# Designing a nanobody against a bacterial stress-response A/B barrel domain-containing protein

Target sequence: MSGPIRHIVMWRLRAETPAERTTARLKVKTLFEGLKGRIDGLTHIEVGLDVSDVDYACDVVLVSEFTSCAALKAYASHPEHLRVREELGDIRIGRFQVDYPVRAEAGA

Starting nanobody, numbered sequentially rather than by an antibody scheme: QVQLVESGGGLVQAGGSLRLSCVVSGSDFKNADMGWYRQAPGKQRELVAAIFGLGLTYYVDSVKGRFTISKDNAKKTVYLQMNSLKPEDTADYFCNLFSLKGITLVVWGQGTQVTVSS

Structure prediction before any mutation:
């Protein structure tokens, strides 16, 4: 798999009150989006925050894109990413993930 | 025990400035995630600004460009510099420690009142 790959991860976060949930969600967003421009092959990164508030919703979604599977694999062990994981600590208590190849658009 | 003590609130005219301070005791401050929240009468407490252990910051849109959160590790103090204050900024301001060394640990300060008059 040599083409672009999209890496989508949803997390449930540790929080007991609405205020704590807001901070937890914003921590994940701030730390992951802080990787912009720091990871070779990472071409898009964004964290969405849930607004539905239904019982089965995750708290956040990471939407990221890499130039290749190799770039995504290298990201897993990148020092800047490892620092984010360390700082997040015990905050992520549920994880769901889909990685899929991105087809080139006309002109891309 | 981790304790947070806020200071620096008061009465100020619109357009003015205040600097809030939050002194942290009983913990390793360097790796703490800290925030400032505010609560206006009859409203829910809302996050205003946060500073995370990596030094990255967050601001709610209504204060971007006017407020600055910062840390002084030597003094174990978090600051909120508030410039161009508006009557809408009137609230009790609370310091919060959310996480220490990546472990969720929620501690609140007692709050400091900010009143912005027109």
């Amino acid at each position: 798999m040599s083409g672009p790959i999209r890496h989508i991860v949803m997390w449930r976060l540790r929080a007991e009150t609405p205020a704590e949930r807001t901070t937890a969600r914003l921590k994940v967003k701030t730390l992951f989006e802080g990787l912009k421009g720091r990871i070779d092959g990472l071409t898009h990164i964004e964290v969405g925050l849930d607004v539905s508030d239904v019982d089965y919703a995750c708290d956040v979604v990471l939407v990221s894109e890499f130039t290749s599977c190799a770039a995504l694999k290298a990201y897993a062990s990148h020092p800047e990413h490892l620092r984010v994981r360390e700082e997040l600590g015990d905050i992520r208590i549920g994880r769901f993930q889909v990685d899929y190849p991105v087809r080139a658009e006309a002109g891309a | 025990q981790v304790q947070l003590v806020e200071s620096g609130g008061g009465l100020v005219q619109a357009g003015g400035s205040l600097r809030l301070s939050c002194v942290v005791s009983g913990s390793d401050f360097k790796n703490a995630d800290m925030g400032w929240y505010r609560q206006a009468p009859g409203k829910q407490r809302e996050l205003v600004a946060a500073i995370f252990g990596l030094g990255l910051t967050y601001y709610v849109d209504s204060v971007k460009g006017r407020f600055t959160i910062s840390k002084d590790n030597a003094k174990k103090t978090v600051y909120l510099q508030m410039n161009s204050l508006k009557p809408e900024d009137t609230a009790d301001y609370f310091c919060n420690l959310f996480s220490l060394k990546g472990i969720t640990l929620v501690v609140w300060g007692q709050g400091t009142q900010v009143t912005v008059s027109s």

Every structure and every verdict on binding here comes from computation, not from experiment.

## Mutant 1

Problem: How does the starting binder respond to G to K at position 53 and Y to F at position 58, both in CDR2?

Solution: With a large predicted loss. Originally, G53's backbone hydrogen-bonds to target E87 and Y58 rests against target L26. The mutant cannot be placed reliably, so neither substitution can be singled out.

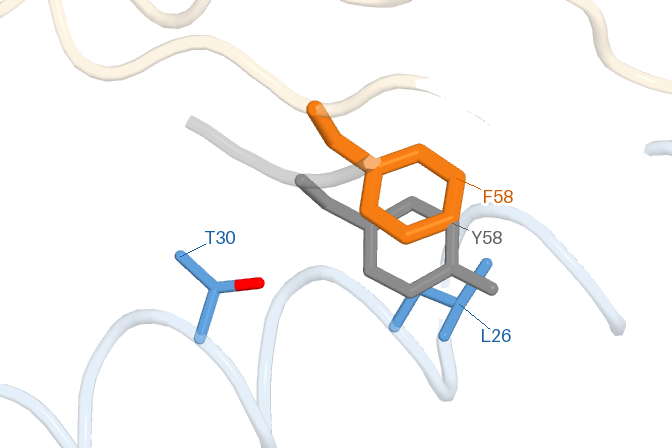
Y to F at position 58 near target L26 and T30, with the old side chain gray, the new one orange and target residues blue. In every panel, a dashed line is a polar contact in that particular model; a bond that most other predictions lack is treated as absent in the text.

## Mutant 2

Problem: What follows from G to L at position 102, I to G at 103 and T to R at 104, all in CDR3?

Solution: A predicted gain, making this the current lead. The binder repositions, giving up the hydrogen bonds from G102 and T104 to target D90, while G103 has no lasting contact. R104 forms salt bridges with target E16 and E20, which plausibly outweigh its closeness to the positive target R14.

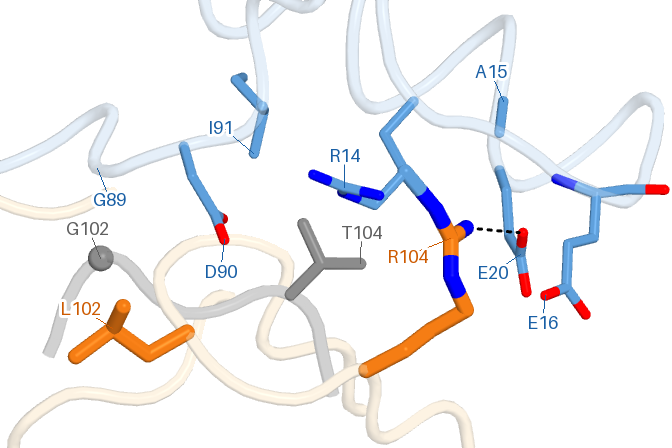
The substitutions at 102 and 104, with target R14, E16, E20 and D90.

## Mutant 3

Problem: Does the current lead benefit from F to L at position 52, L to M at 54 and K to R at 101?

Solution: No, the predicted loss is large, and no dependable placement emerges. Binder F52 lies across target L26, K27, T30 and L31, a helical patch that leucine may cover less well. However, L54's contacts with target R83 and V84, and K101's salt bridge to target E87, are also at stake.

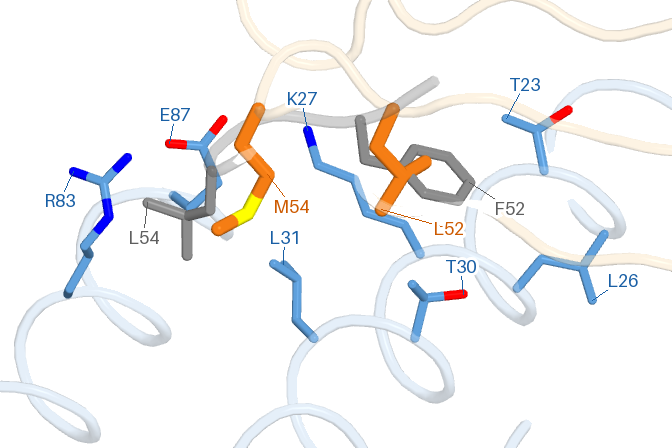
The substitutions at 52 and 54, with target L26, K27, T30, L31 and R83.

## Mutant 4

Problem: What about G to S at position 53 with K to G at 101?

Solution: The pair gives a predicted loss. Binder S53 still hydrogen-bonds to target E87, but G101 loses lysine's salt bridge to E87 and its backbone hydrogen bond to target D90, a likely cost in this setting.

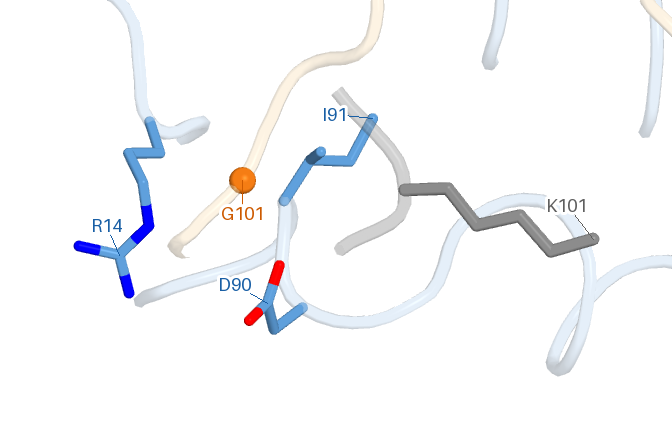
K to G at position 101 near target R14, D90 and I91, with the old binder overlaid on the new pose.

## Mutant 5

Problem: How do L to I at position 54, F to Y at 98 and L to S at 100 fare?

Solution: They bring a large predicted loss. Binder Y98 keeps target T23 and adds E20, but I54 leaves target R83 and V84, and S100 trades target A24 for I91. Binder G53 also loses its hydrogen bond to target E87, suggesting that CDR2 sits less well.

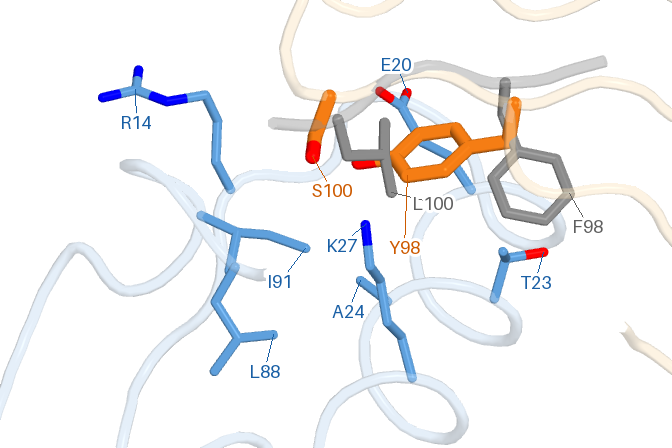
The substitutions at 98 and 100, with target E20, T23, A24 and I91.

## Mutant 6

Problem: What happens with L to D at position 54, Y to I at 58 and F to Y at 98?

Solution: Another large predicted loss, with no trustworthy binding geometry. The replaced side chains meet target R83 and V84, L26, and T23, respectively. Aspartate near the acidic target E87 could be repelled, though its effect is not isolated.

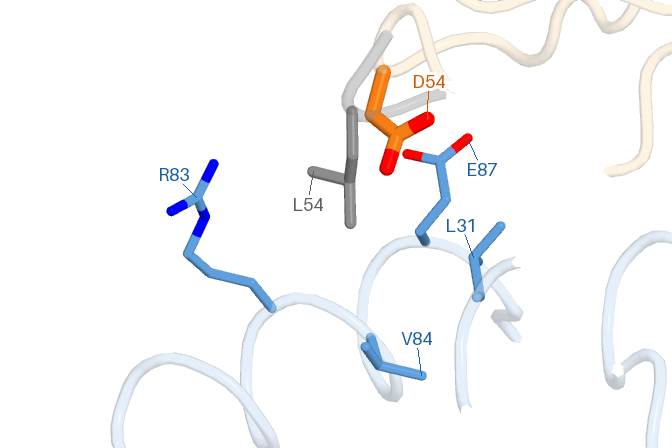
L to D at position 54, overlaid on the earlier pose, with target L31, R83, V84 and E87.

## Mutant 7

Problem: Is G to V at position 53 with F to L at 98 an improvement?

Solution: It is a large predicted loss, and the binder's placement is uncertain. Branched valine might disturb the backbone that hydrogen-bonds to target E87, or leucine might cover target T23 less well than phenylalanine.

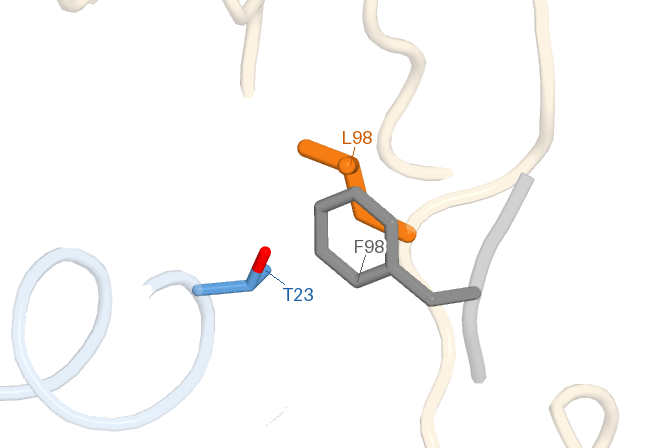
F to L at position 98 beside target T23.

## Mutant 8

Problem: Within CDR3, what do L to W at position 100 and K to T at 101 do?

Solution: They produce a predicted loss. Binder W100 contacts target R14 and I91 instead of A24. T101 only grazes target E86 and E87, and the new tryptophan contacts apparently do not repay the lost E87 salt bridge and D90 hydrogen bond.

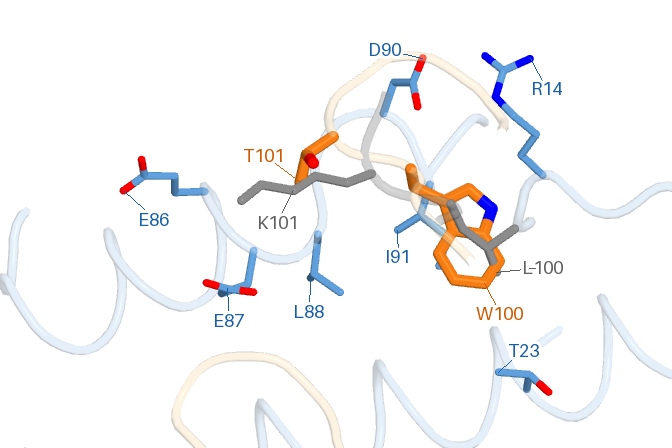
The substitutions at 100 and 101, with target R14, E87, D90 and I91.

## Mutant 9

Problem: How does the binder take K to S at position 101 and R to S at 104?

Solution: The result is a large predicted loss. Short, neutral serines cannot replace the salt bridges from K101 to target E87 and from R104 to target E16 and E20. CDR2 also loses contact with target L31, R83 and V84.

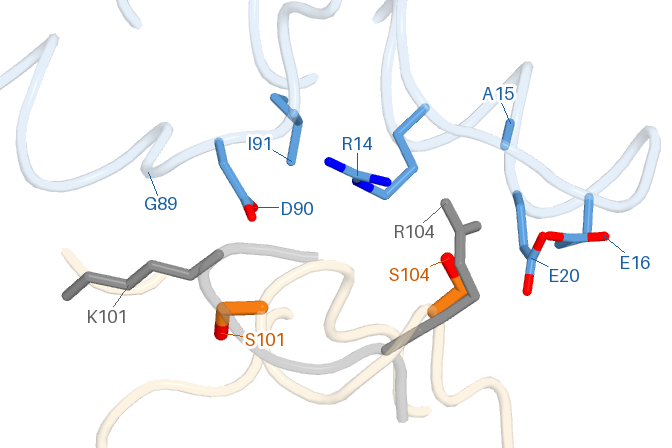
The substitutions at 101 and 104, with target R14, E16, E20 and D90.

## Mutant 10

Problem: What comes of A to F at position 32, in CDR1, and G to A at 53?

Solution: A predicted loss. Binder position 32 has no consistent target contact either way. A53 touches target E87 but lacks glycine's backbone hydrogen bond to it, perhaps leaving CDR2 less well anchored.

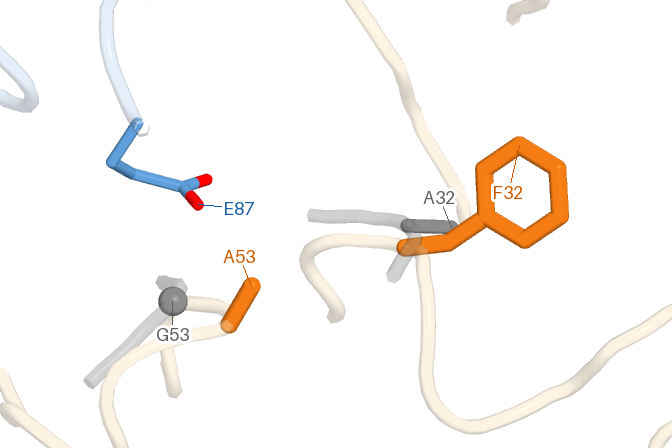
The substitutions at 32 and 53, with target E87.

## Mutant 11

Problem: What is the effect of L to G at position 54 and L to K at 102?

Solution: A predicted gain, and both substitutions enter the current lead. Binder G54 exchanges contacts with target R83 and V84 for a backbone hydrogen bond to E87, perhaps helped by glycine's flexibility. K102's backbone hydrogen-bonds to target D90, which leucine only brushed. Meanwhile, binder K101 moves off target E87.

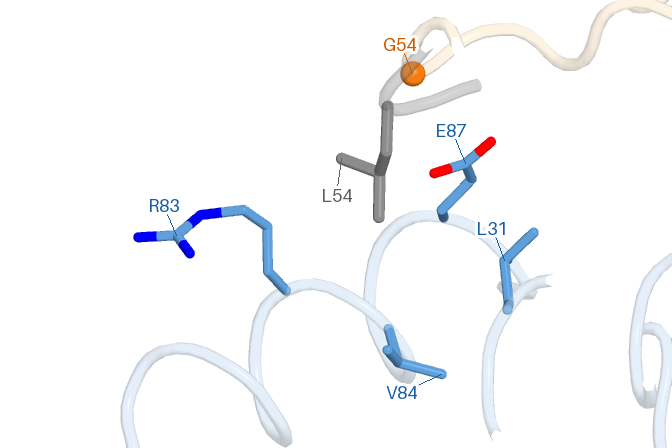
L to G at position 54, with target L31, R83, V84 and E87.

## Mutant 12

Problem: On this background, how do G to K at position 53 and K to S at 101 fare?

Solution: They deliver a predicted gain and are carried forward. Binder K53 lies against target E87, replacing glycine's hydrogen bond, and S101 hydrogen-bonds to target D90 where lysine touched G89. Both appeared in losing mutants with other partners. Context probably matters: G54 now holds E87, and K101 had already left it.

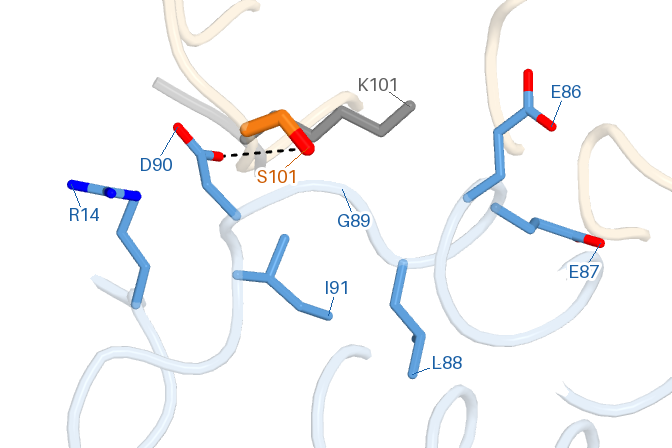
K to S at position 101, with target E87, G89 and D90.

## Mutant 13

Problem: Do F to W at position 98 and L to G at 100 help?

Solution: No, they lead to a predicted loss. Binder W98 meets target T23 just as phenylalanine does, but G100 has no side chain to cover target E20 and A24, the likelier cost. S101's hydrogen bond to target D90 also disappears.

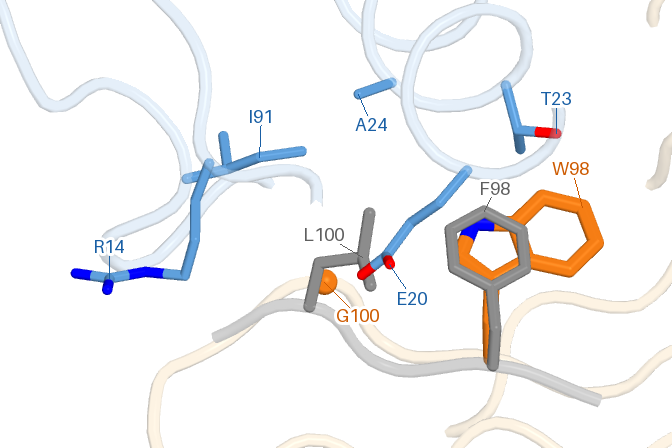
The substitutions at 98 and 100, with target E20, T23 and A24.

## Mutant 14

Problem: What results from T to I at position 57, Y to N at 58 and K to L at 102?

Solution: A large predicted loss, which the local contacts explain poorly. Binder position 57 still skims target T30, N58 keeps target L26 and adds a hydrogen bond to T30, and L102 retains the backbone bond to target D90. Elsewhere, binder F52, L100 and S101 lose target L31, E20 and D90, respectively.

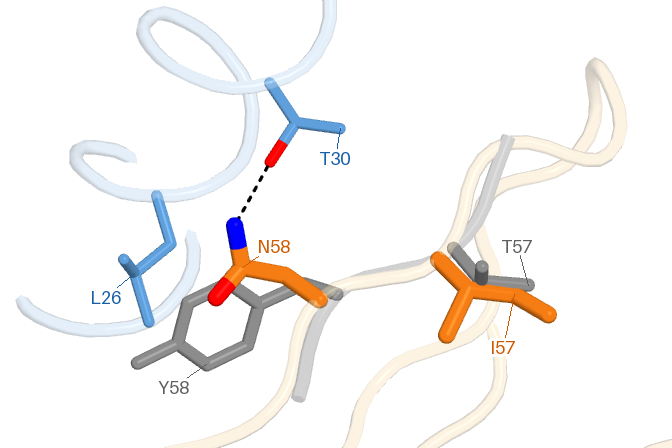
The substitutions at 57 and 58, with target L26 and T30.

## Mutant 15

Problem: How about G to P at position 54 and S to W at 101?

Solution: The predicted loss is large. The binder settles differently, P54 loses the backbone hydrogen bond to target E87, and W101 finds no stable contact to replace serine's bond to target D90. Proline lacks a backbone NH to donate, which may explain the first break.

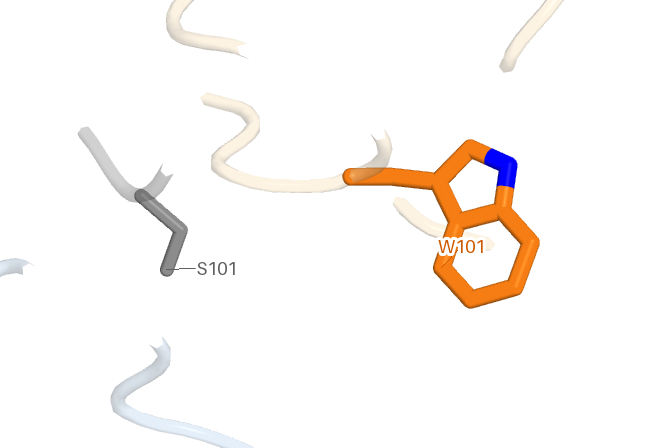
S to W at position 101, with the old binder overlaid on the new pose.

## Mutant 16

Problem: What do A to Y at position 32 and S to G at 101 bring?

Solution: A predicted gain, so both join the current lead. Binder Y32 makes no persistent target contact, and G101 gives up the hydrogen bond to target D90. Yet binder L100 now reaches target I91 and K102 nestles against D90. Glycine may let the loop settle, though neither substitution is tested alone.

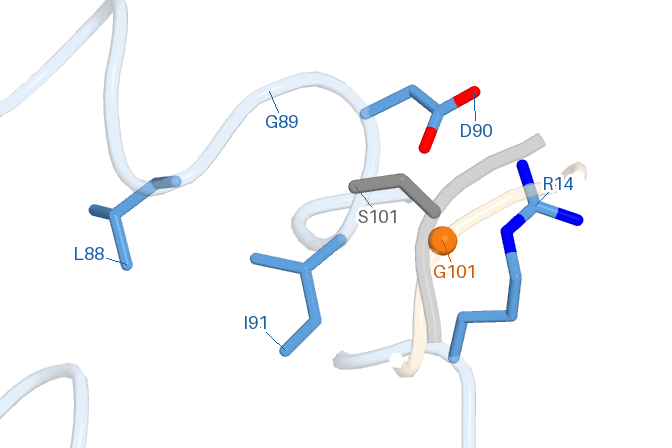
S to G at position 101, with target R14, D90 and I91.

## Mutant 17

Problem: What follows from L to D at position 100 and K to E at 102?

Solution: A large predicted loss. Binder D100 abandons target E20, A24 and I91, while E102 loses the backbone hydrogen bond and close fit to target D90. Negative charges probably suit this acidic neighbourhood poorly.

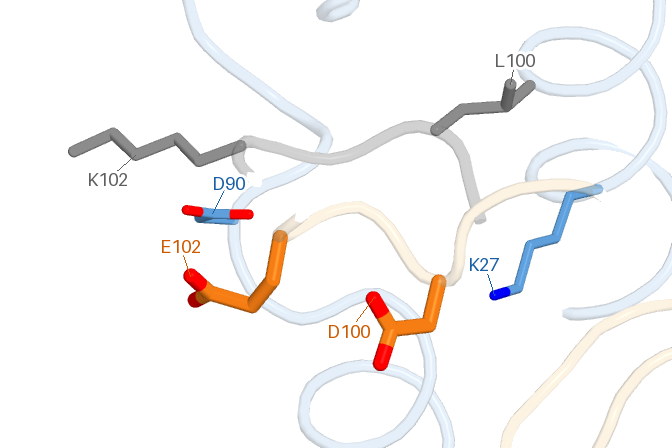
The substitutions at 100 and 102 near target K27 and D90, with the old binder overlaid on the new pose.

## The resulting design

Mutant 16 is the best overall, a large predicted gain over the start with a confidently modelled interface. Its sequence: QVQLVESGGGLVQAGGSLRLSCVVSGSDFKNYDMGWYRQAPGKQRELVAAIFKGGLTYYVDSVKGRFTISKDNAKKTVYLQMNSLKPEDTADYFCNLFSLGKGRLVVWGQGTQVTVSS

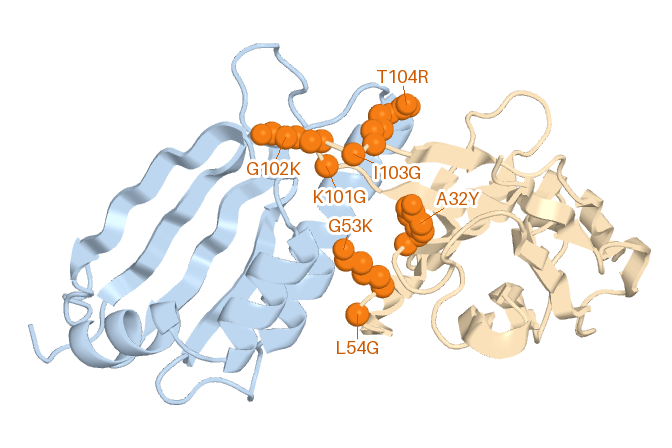
The whole complex, target pale blue and binder pale orange, with side chains that differ from the start as orange spheres.

## What this target wants

Against the target's helical face, the predictions favor keeping aromatic and hydrophobic binder side chains: F52 and L56 at target T30 and L31, Y58 at L26, F98 at T23, and L100 at E20, A24 and I91. Binder D33's salt bridge to target K27 and Y37's hydrogen bond to T23 also feature, though neither residue is varied.

Toward the target's acidic residues, they favor positive side chains and accessible backbone: R104 bridging to E16 and E20, K53 and G54 at E87, and K102 at D90. Once G54 and K102 are present, a small residue suits position 101.

The predictions discourage acidic residues at 54, 100 and 102, proline at 54, tryptophan at 101, and shrinking F52, L100 or R104. Every mutant combines substitutions, so these preferences are inferences that depend on the surrounding sequence.